Side-chain recognition in a minibinder for 3-hydroxyacyl-CoA dehydrogenase

The target is a bacterial 3-hydroxyacyl-CoA dehydrogenase, or possibly one domain of it.

Target sequence: MVHDSPGFASSRLGLVIALEAIRMVEEGVASPESIDDAMVLGYKFPIGPLALTDVVGLDVRLGIAEYLESKLGDRFTPPPLMRAMVARNELGRKTGRGFYRYGE

Starting binder sequence: PELPPEERRAQSRRGSRELAERLLAAPQEDPPFAFTLGELAIAVEIQRNDELLARVLAGMLRDFPDDPILIEYLRASPELIAEYPDEFEAARRR

A model of the two together, with the target as the first chain:
């Protein structure tokens, strides 16, 4: 069903980018700000992949990643940092904290 | 430690409903929310909640009627549109 959905390709590609961005943060390669700036300035993304993850919610994106892992394999394995953030209730804008801080 | 699988799925379902309620409460104009609604549609489809999927797609029609992902979803989903006609009729009146 979902494999055949019209939006599946764009969500799959967007999630691959987001999962790799999270791996880069976890590995200490770059800050969320640097990664997001590179994508906005270099690829003209309207929002960076880590900021978008905070808008969607890490809990929602983790669910999509788990589904894609079950169907398509290890390239969608959720990064340990992603799981740790969900476990700490760092879910993005709705909780005031994700890859960025929001509000007070 | 990680939540049991069923509790993880319940967490994701709650997150999807919360996001839908926030975004659909008022018209969205900012381009990042088009991507957010599109991802939400996929999440809700994974969860097999057709009622919520119809609401999300109708919200995309209301706020981003020219979005190419929405257009393909509507072409592919005649049964969903037929089952929830009031949602899509209200959105088209924009």
């Amino acid at each position: 069903m979902v494999h055949d959905s019209p939006g599946f390709a764009s969500s799959r590609l967007g999630l691959v980018i987001a999962l790799e961005a999270i791996r880069m943060v976890e590995e200490g390669v770059a800050s969320p700000e640097s990664i997001d700036d590179a994508m906005v300035l270099g690829y003209k993304f309207p929002i960076g992949p880590l900021a978008l993850t905070d808008v969607v919610g890490l809990d929602v994106r983790l669910g999509i990643a788990e589904y894609l892992e079950s169907k398509l394999g290890d390239r969608f394995t959720p990064p340990p940092l992603m799981r740790a953030m969900v476990a700490r209730n760092e879910l993005g804008r709705k909780t005031g904290r994700g890859f960025y801080r929001y509000g007070e | 430690p990680e939540l049991p699988p069923e509790e993880r799925r319940a967490q994701s379902r709650r997150g999807s409903r919360e996001l839908a309620e926030r975004l659909l409460a008022a018209p969205q104009e900012d381009p990042p929310f088009a991507f957010t609604l599109g991802e939400l549609a996929i999440a809700v489809e994974i969860q097999r909640n057709d009622e919520l999927l119809a609401r999300v797609l109708a919200g995309m029609l209301r706020d981003f009627p020219d979005d190419p992902i929405l257009i393909e979803y509507l072409r592919a989903s005649p049964e969903l549109i037929a089952e929830y006609p009031d949602e899509f009729e209200a959105a088209r009146r924009r």

All structures and binding outcomes described here are computed predictions, not measurements.

The first variant carries the binder mutations Glu39→Tyr and Glu45→Val, and is predicted to bind far more weakly than the start. Originally, Glu39 forms a salt bridge with target Arg61, and Glu45 rests against target Val2. The variant cannot be placed reliably on the target, so loss of the charge pair is only a plausible cause. The start remains the working design.

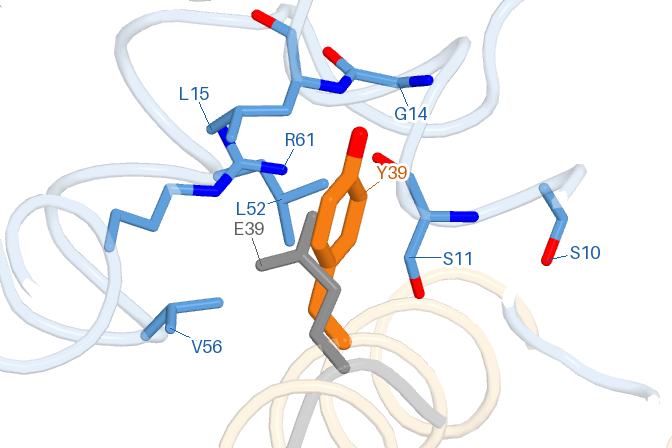
Glu39→Tyr is laid onto the earlier pose, with the old side chain gray, the new one orange, and target residues including Leu15, Val56 and Arg61 blue. Here and below, any dashes link polar atoms that lie close in one sampled model; the text counts only contacts that most of the models share.

Glu39→Asn with Glu45→Ile is also predicted to bind far more weakly, and is dropped. Again no dependable pose emerges. Asparagine is polar but shorter than glutamate and uncharged, making it a poor partner for target Arg61, although the mutation at position 45 may share the blame.

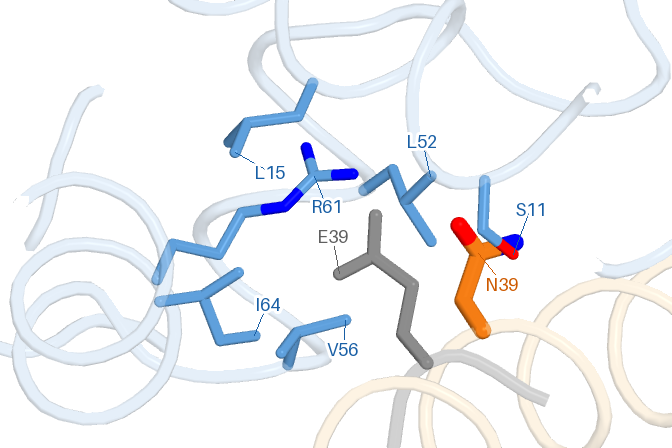
Glu39→Asn is shown near target Ser11, Val56, Arg61 and Ile64.

With Ile42→Phe, the design is predicted to bind more tightly. Isoleucine, in the binder's second helix, touches target Gly7, Phe8 and Ser11. Phenylalanine keeps these and also reaches target Val2, Ser5, Ile64, Tyr67 and Leu68, suggesting that the ring fills a largely nonpolar hollow that isoleucine leaves partly empty. This becomes the working design.

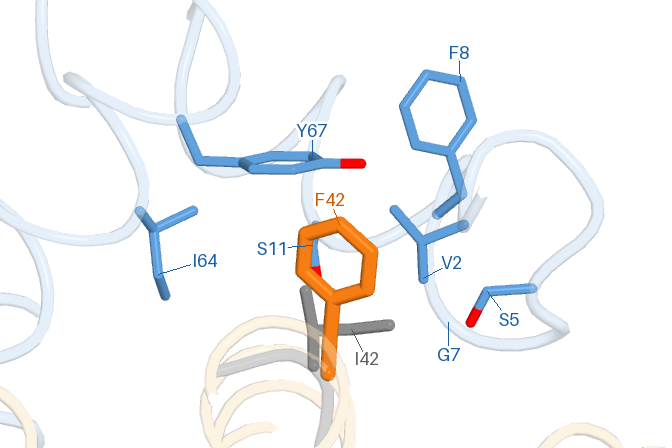
Ile42→Phe is shown among target Val2, Gly7, Phe8, Ser11, Ile64 and Tyr67.

Leu19→Lys, in the first helix, gives far weaker predicted binding. Leucine lies against target Val56, whereas lysine makes a hydrogen bond to the backbone of target Val55. The binder shifts, parting its Glu2 from target Arg83 and its Gln11 from target Asp59. A charge seems ill suited to this nonpolar patch, and leucine stays.

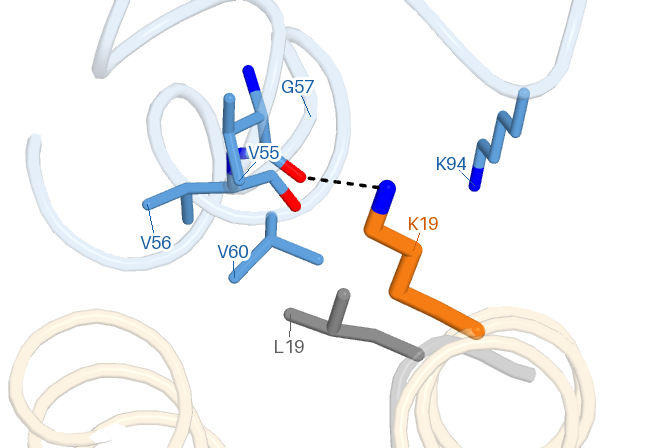
Leu19→Lys is shown beside target Val55, Val56, Val60 and Lys94.

Ile46→Gly with Glu83→Arg leaves predicted binding about the same. Glycine gives up the isoleucine's contacts with target Val2, Ile64 and Tyr67, while binder position 83, in the fifth helix, has no lasting contact in either form. The pose moves, losing salt bridges to target Arg83 and Glu66 but bringing binder Glu18 to target Arg93 and binder Leu19 to target Ile47. Gains may offset losses, and neither mutation is kept.

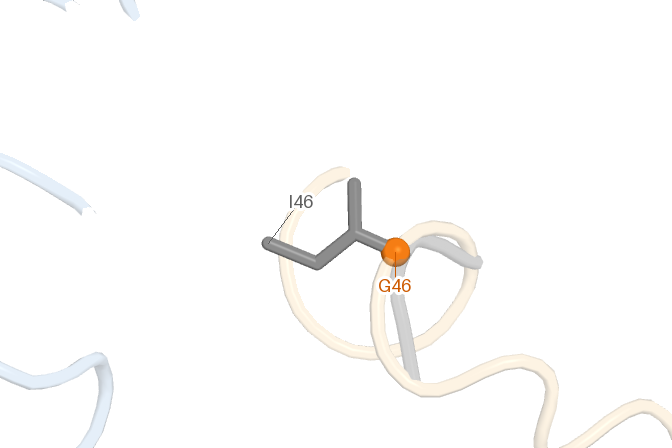
Ile46→Gly is shown with the old binder laid onto the new pose.

The variant combining Pro32→Ile and Tyr73→Trp is predicted to bind more tightly. In the second helix, residue 32 keeps target Ile47 and exchanges Pro46 for Leu52. In the fourth, tryptophan covers target Pro6 and Gly7 as tyrosine does, but lacks its hydrogen bond to Ser5. Either larger side chain could bury more nonpolar surface, and both are carried forward with their contributions unresolved.

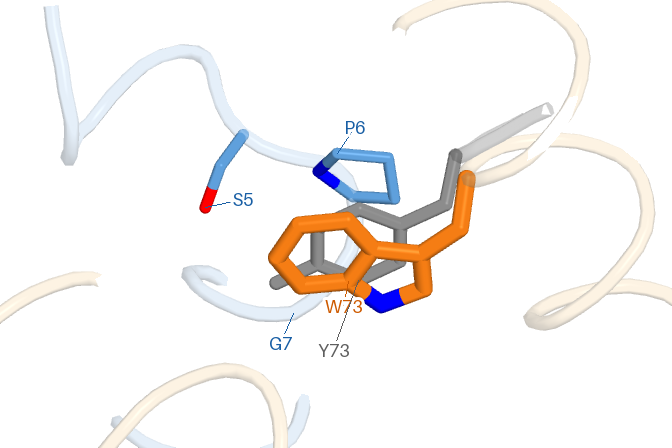
Tyr73→Trp is shown beside target Ser5, Pro6 and Gly7.

Glu18→Gln makes no appreciable difference to predicted binding and is not adopted. This first-helix glutamate pairs with target Lys94 but also sits near the negative charge of target Asp59. Glutamine hydrogen-bonds to the lysine instead, so the lost attraction and the relieved repulsion may roughly cancel.

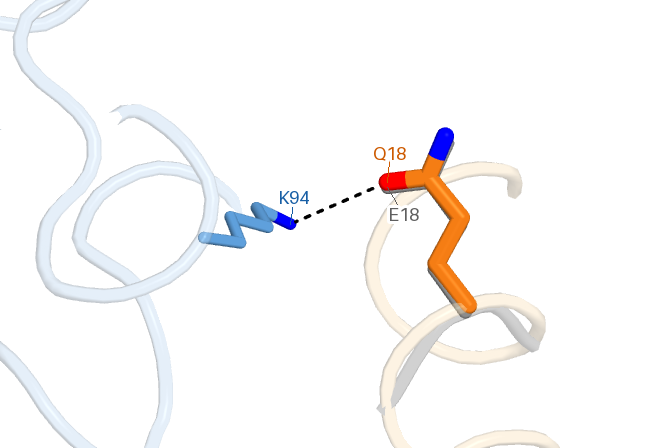
Glu18→Gln is shown with target Lys94.

With Leu19→Trp and Phe33→Thr, the binder is predicted to bind more weakly. Tryptophan trades leucine's nonpolar contact with target Val56 for hydrogen bonds to the backbone of Val55 and Val56, and leans on target Lys94, whose salbridge with binder Glu18 disappears. Threonine loses a faint contact with target Val55. The bulky indole may disturb its neighbors, though its effect is not isolated. Both mutations are discarded.

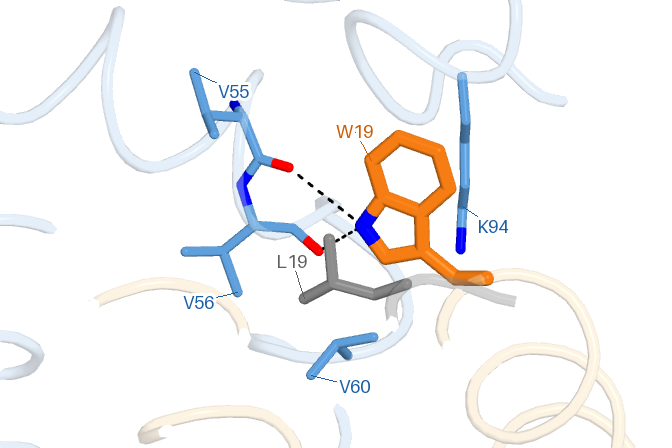
Leu19→Trp is shown near target Val55, Val56, Val60 and Lys94.

Tighter binding is predicted for Phe35→Ile with Leu70→Ser, and both join the working design. Phe35 sits against target Leu52, while isoleucine only grazes that residue and Pro46. Binder position 70 makes no persistent target contact before or after. Binder Glu39 gains a contact with target Val56, perhaps because the second helix settles differently, but the contacts do not clearly explain the improvement.

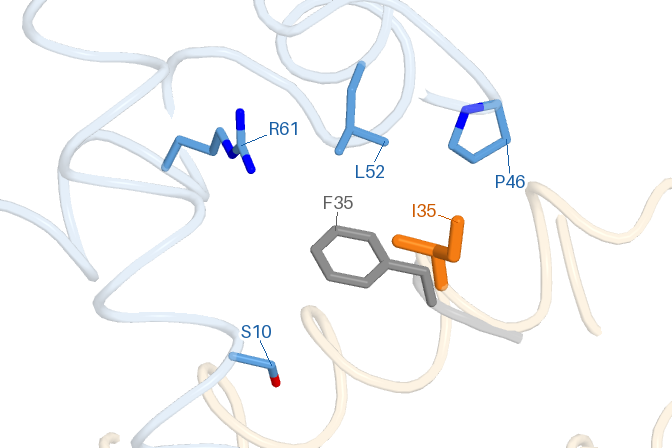
Phe35→Ile is shown with target Ser10, Pro46, Leu52 and Arg61.

The Phe42→Arg variant is predicted to bind more weakly. Where the ring meets target Val2, Gly7, Phe8, Ser11 and Ile64, arginine retains only Phe8, and binder Glu39 loses its packing against target Arg61 and Ile64. The hollow appears to prefer an aromatic ring to a flexible, charged chain, so phenylalanine is retained.

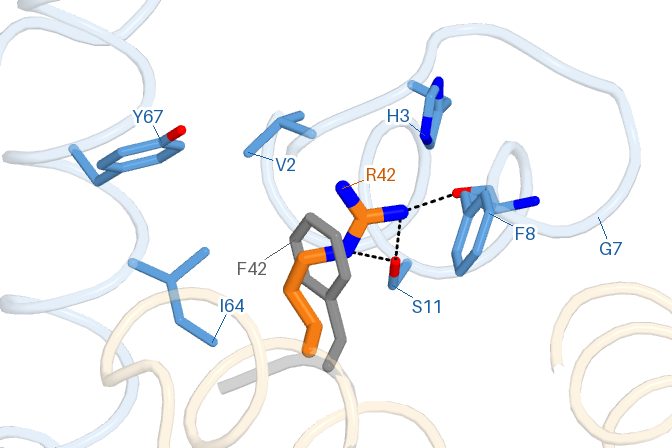
Phe42→Arg is shown among target Val2, Gly7, Phe8, Ser11 and Ile64.

Glu39→Phe with Phe42→Gln weakens predicted binding greatly and is rejected. Phe39 touches target Ser11, Gly14, Leu15, Val56 and Arg61 but cannot form the salt bridge, and Gln42 reaches only target Ile64. The new ring apparently cannot make up for losing both the charge pair and the filled hollow.

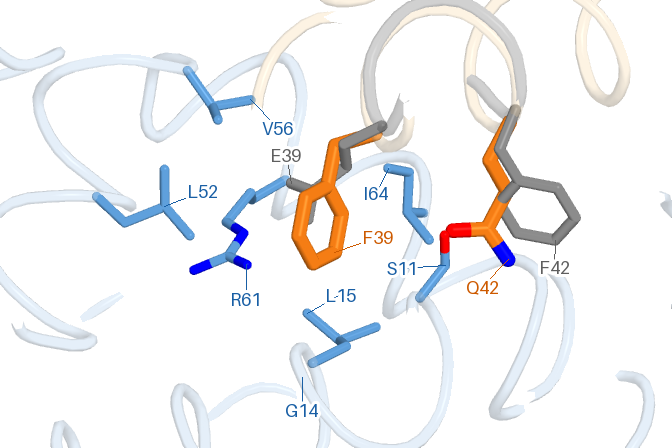
Glu39→Phe and Phe42→Gln are shown near target Ser11, Leu15, Val56, Arg61 and Ile64.

Together, Glu18→Lys and Ile46→Val yield a design predicted to bind more weakly. Lysine loses the salt bridge to target Lys94, which may now repel it, and finds no stable partner. The shorter valine keeps target Tyr67 but touches Val2 in place of Ile64. Either change could be responsible, and neither is carried forward.

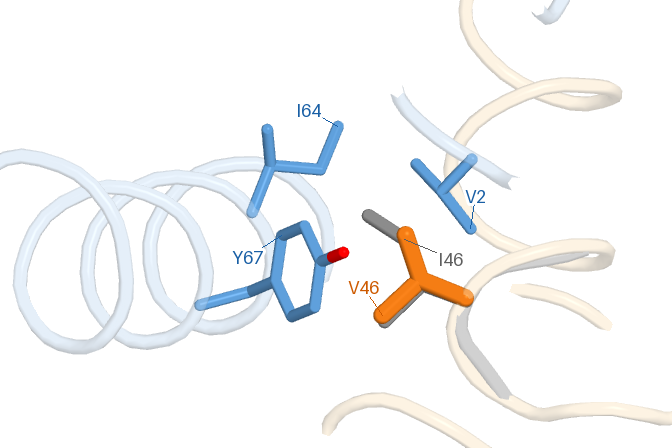
Ile46→Val is shown with target Val2, Ile64 and Tyr67.

Arg8→Ile with Glu39→Pro is likewise predicted to bind more weakly. In the first helix, isoleucine contacts target Leu62 and Glu66 but forfeits arginine's salt bridge to the latter. Proline keeps only target Val56, losing Ile64 and the salt bridge to Arg61, and may also strain the second helix. The lost charge pairs are a likely cost, and the working design stands.

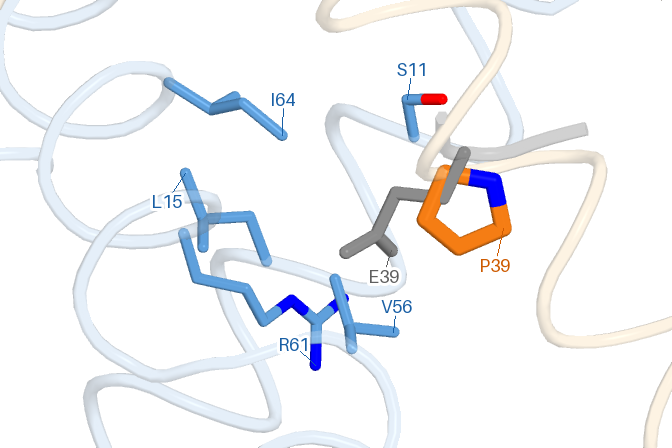
Glu39→Pro is shown near target Val56, Arg61 and Ile64.

Glu18→Gln, tried on the current working design, is again predicted to bind about as tightly and is set aside. This time glutamine only brushes target Lys94. The result fits the idea that the glutamate's salt bridge brings little net benefit so close to target Asp59.

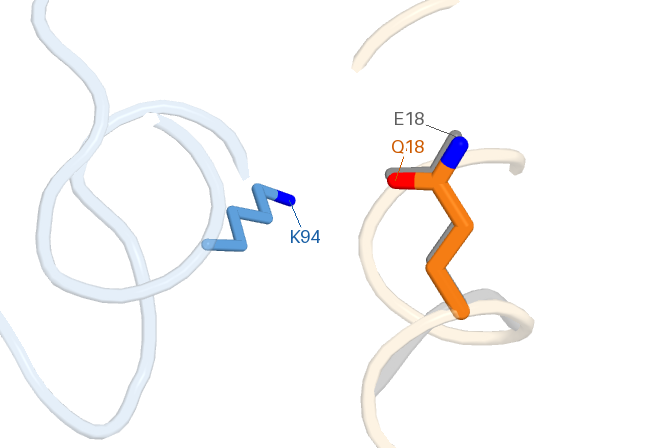
Glu18→Gln is shown beside target Lys94.

Predicted binding is essentially unchanged by Ser12→Ala. Both side chains skim target Asp59, Val60 and Gly63 from the first helix, so the hydroxyl seems to add little here. The working design keeps serine.

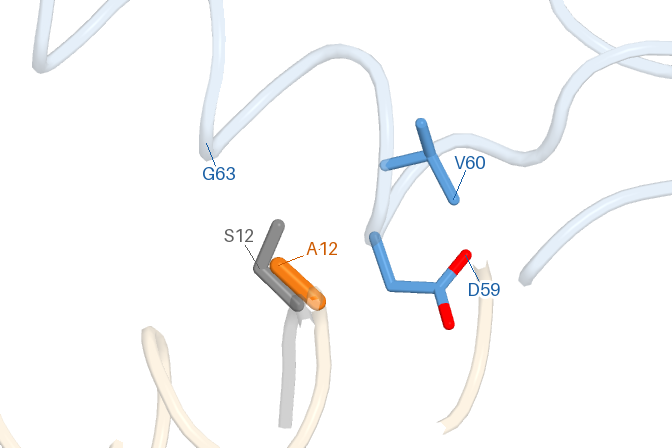
Ser12→Ala is shown with target Asp59, Val60 and Gly63.

A variant with Ser16→Tyr and Trp73→Tyr is predicted to bind far more weakly and is not kept. Ser16 scarcely reaches target Val60, whereas tyrosine presses against it and Asp59, hydrogen-bonding to the latter's backbone. Binder Gln11, Glu18 and Leu19 lose their respective interactions with target Asp59, Lys94 and Val56. Tyr73 still covers target Pro6 and Gly7 and regains its bond to Ser5. The ring at position 16 probably crowds the first helix, though losing tryptophan may contribute.

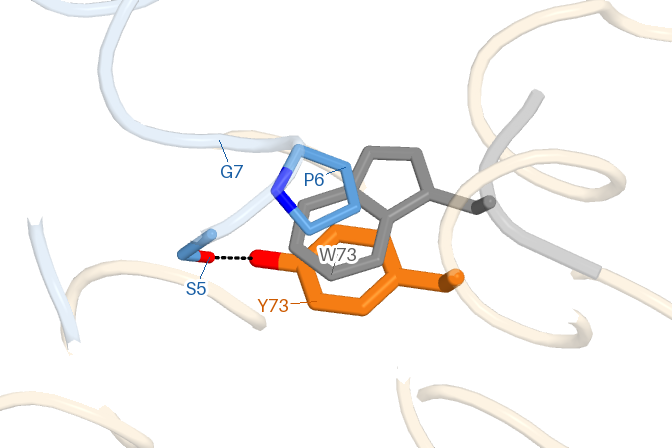
Trp73→Tyr is shown beside target Ser5, Pro6 and Gly7.

Phe33→Lys is predicted to bind about as well as the working design and is not adopted. The ring's contact with target Val55 is lost, and lysine makes no sustained contact of its own, suggesting that this second-helix position is peripheral.

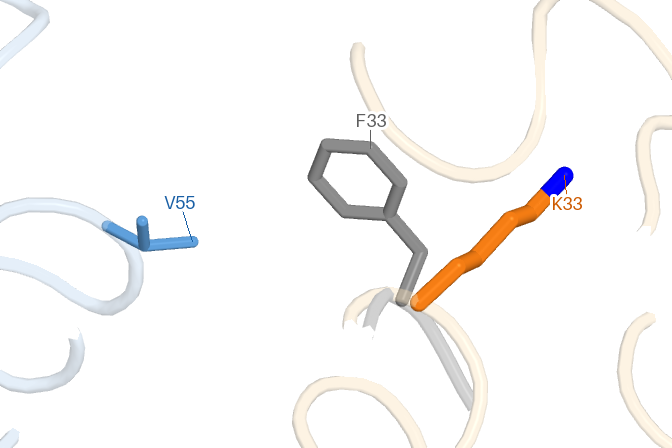
Phe33→Lys is shown with target Val55.

The best design overall carries Pro32→Ile, Phe35→Ile, Ile42→Phe, Leu70→Ser and Tyr73→Trp. It is predicted to bind far more tightly than the start, through a confidently modelled interface.

Final binder sequence: PELPPEERRAQSRRGSRELAERLLAAPQEDPIFAITLGELAFAVEIQRNDELLARVLAGMLRDFPDDPISIEWLRASPELIAEYPDEFEAARRR

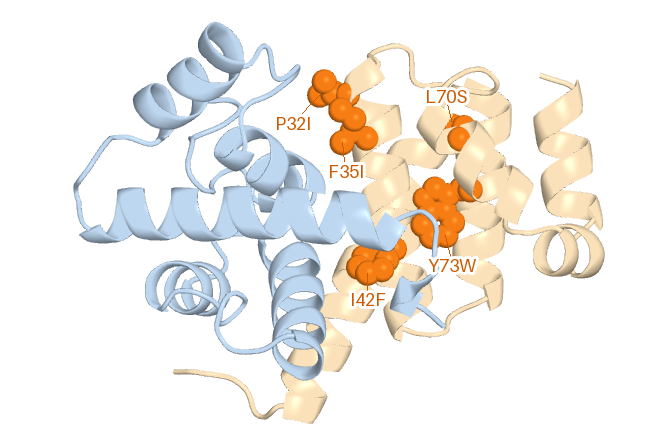
The final complex shows the target in pale blue and the binder in pale orange, with side chains that differ from the start as orange spheres.

The predictions favor a binder whose second helix pairs nonpolar packing with a matched charge. The clearest preference is for phenylalanine at binder position 42, in the hollow around target Phe8 and Ile64. Glutamate at 39, facing target Arg61, also appears important: every variant lacking it fares worse, although each carries another mutation. Around this core, the predictions favor leucine at 19 against target Val56 and are consistent with arginine at 8 opposite target Glu66. Binder Ile32 with Trp73, and Ile35 with Ser70, are supported only as pairs.

The binder tolerates alanine at 12, glutamine at 18 and lysine at 33. The predictions argue against positive charge at 19 or 42 and, less certainly, against bulky rings at 16 or 19, where new hydrogen bonds to the target backbone come with the loss of existing contacts.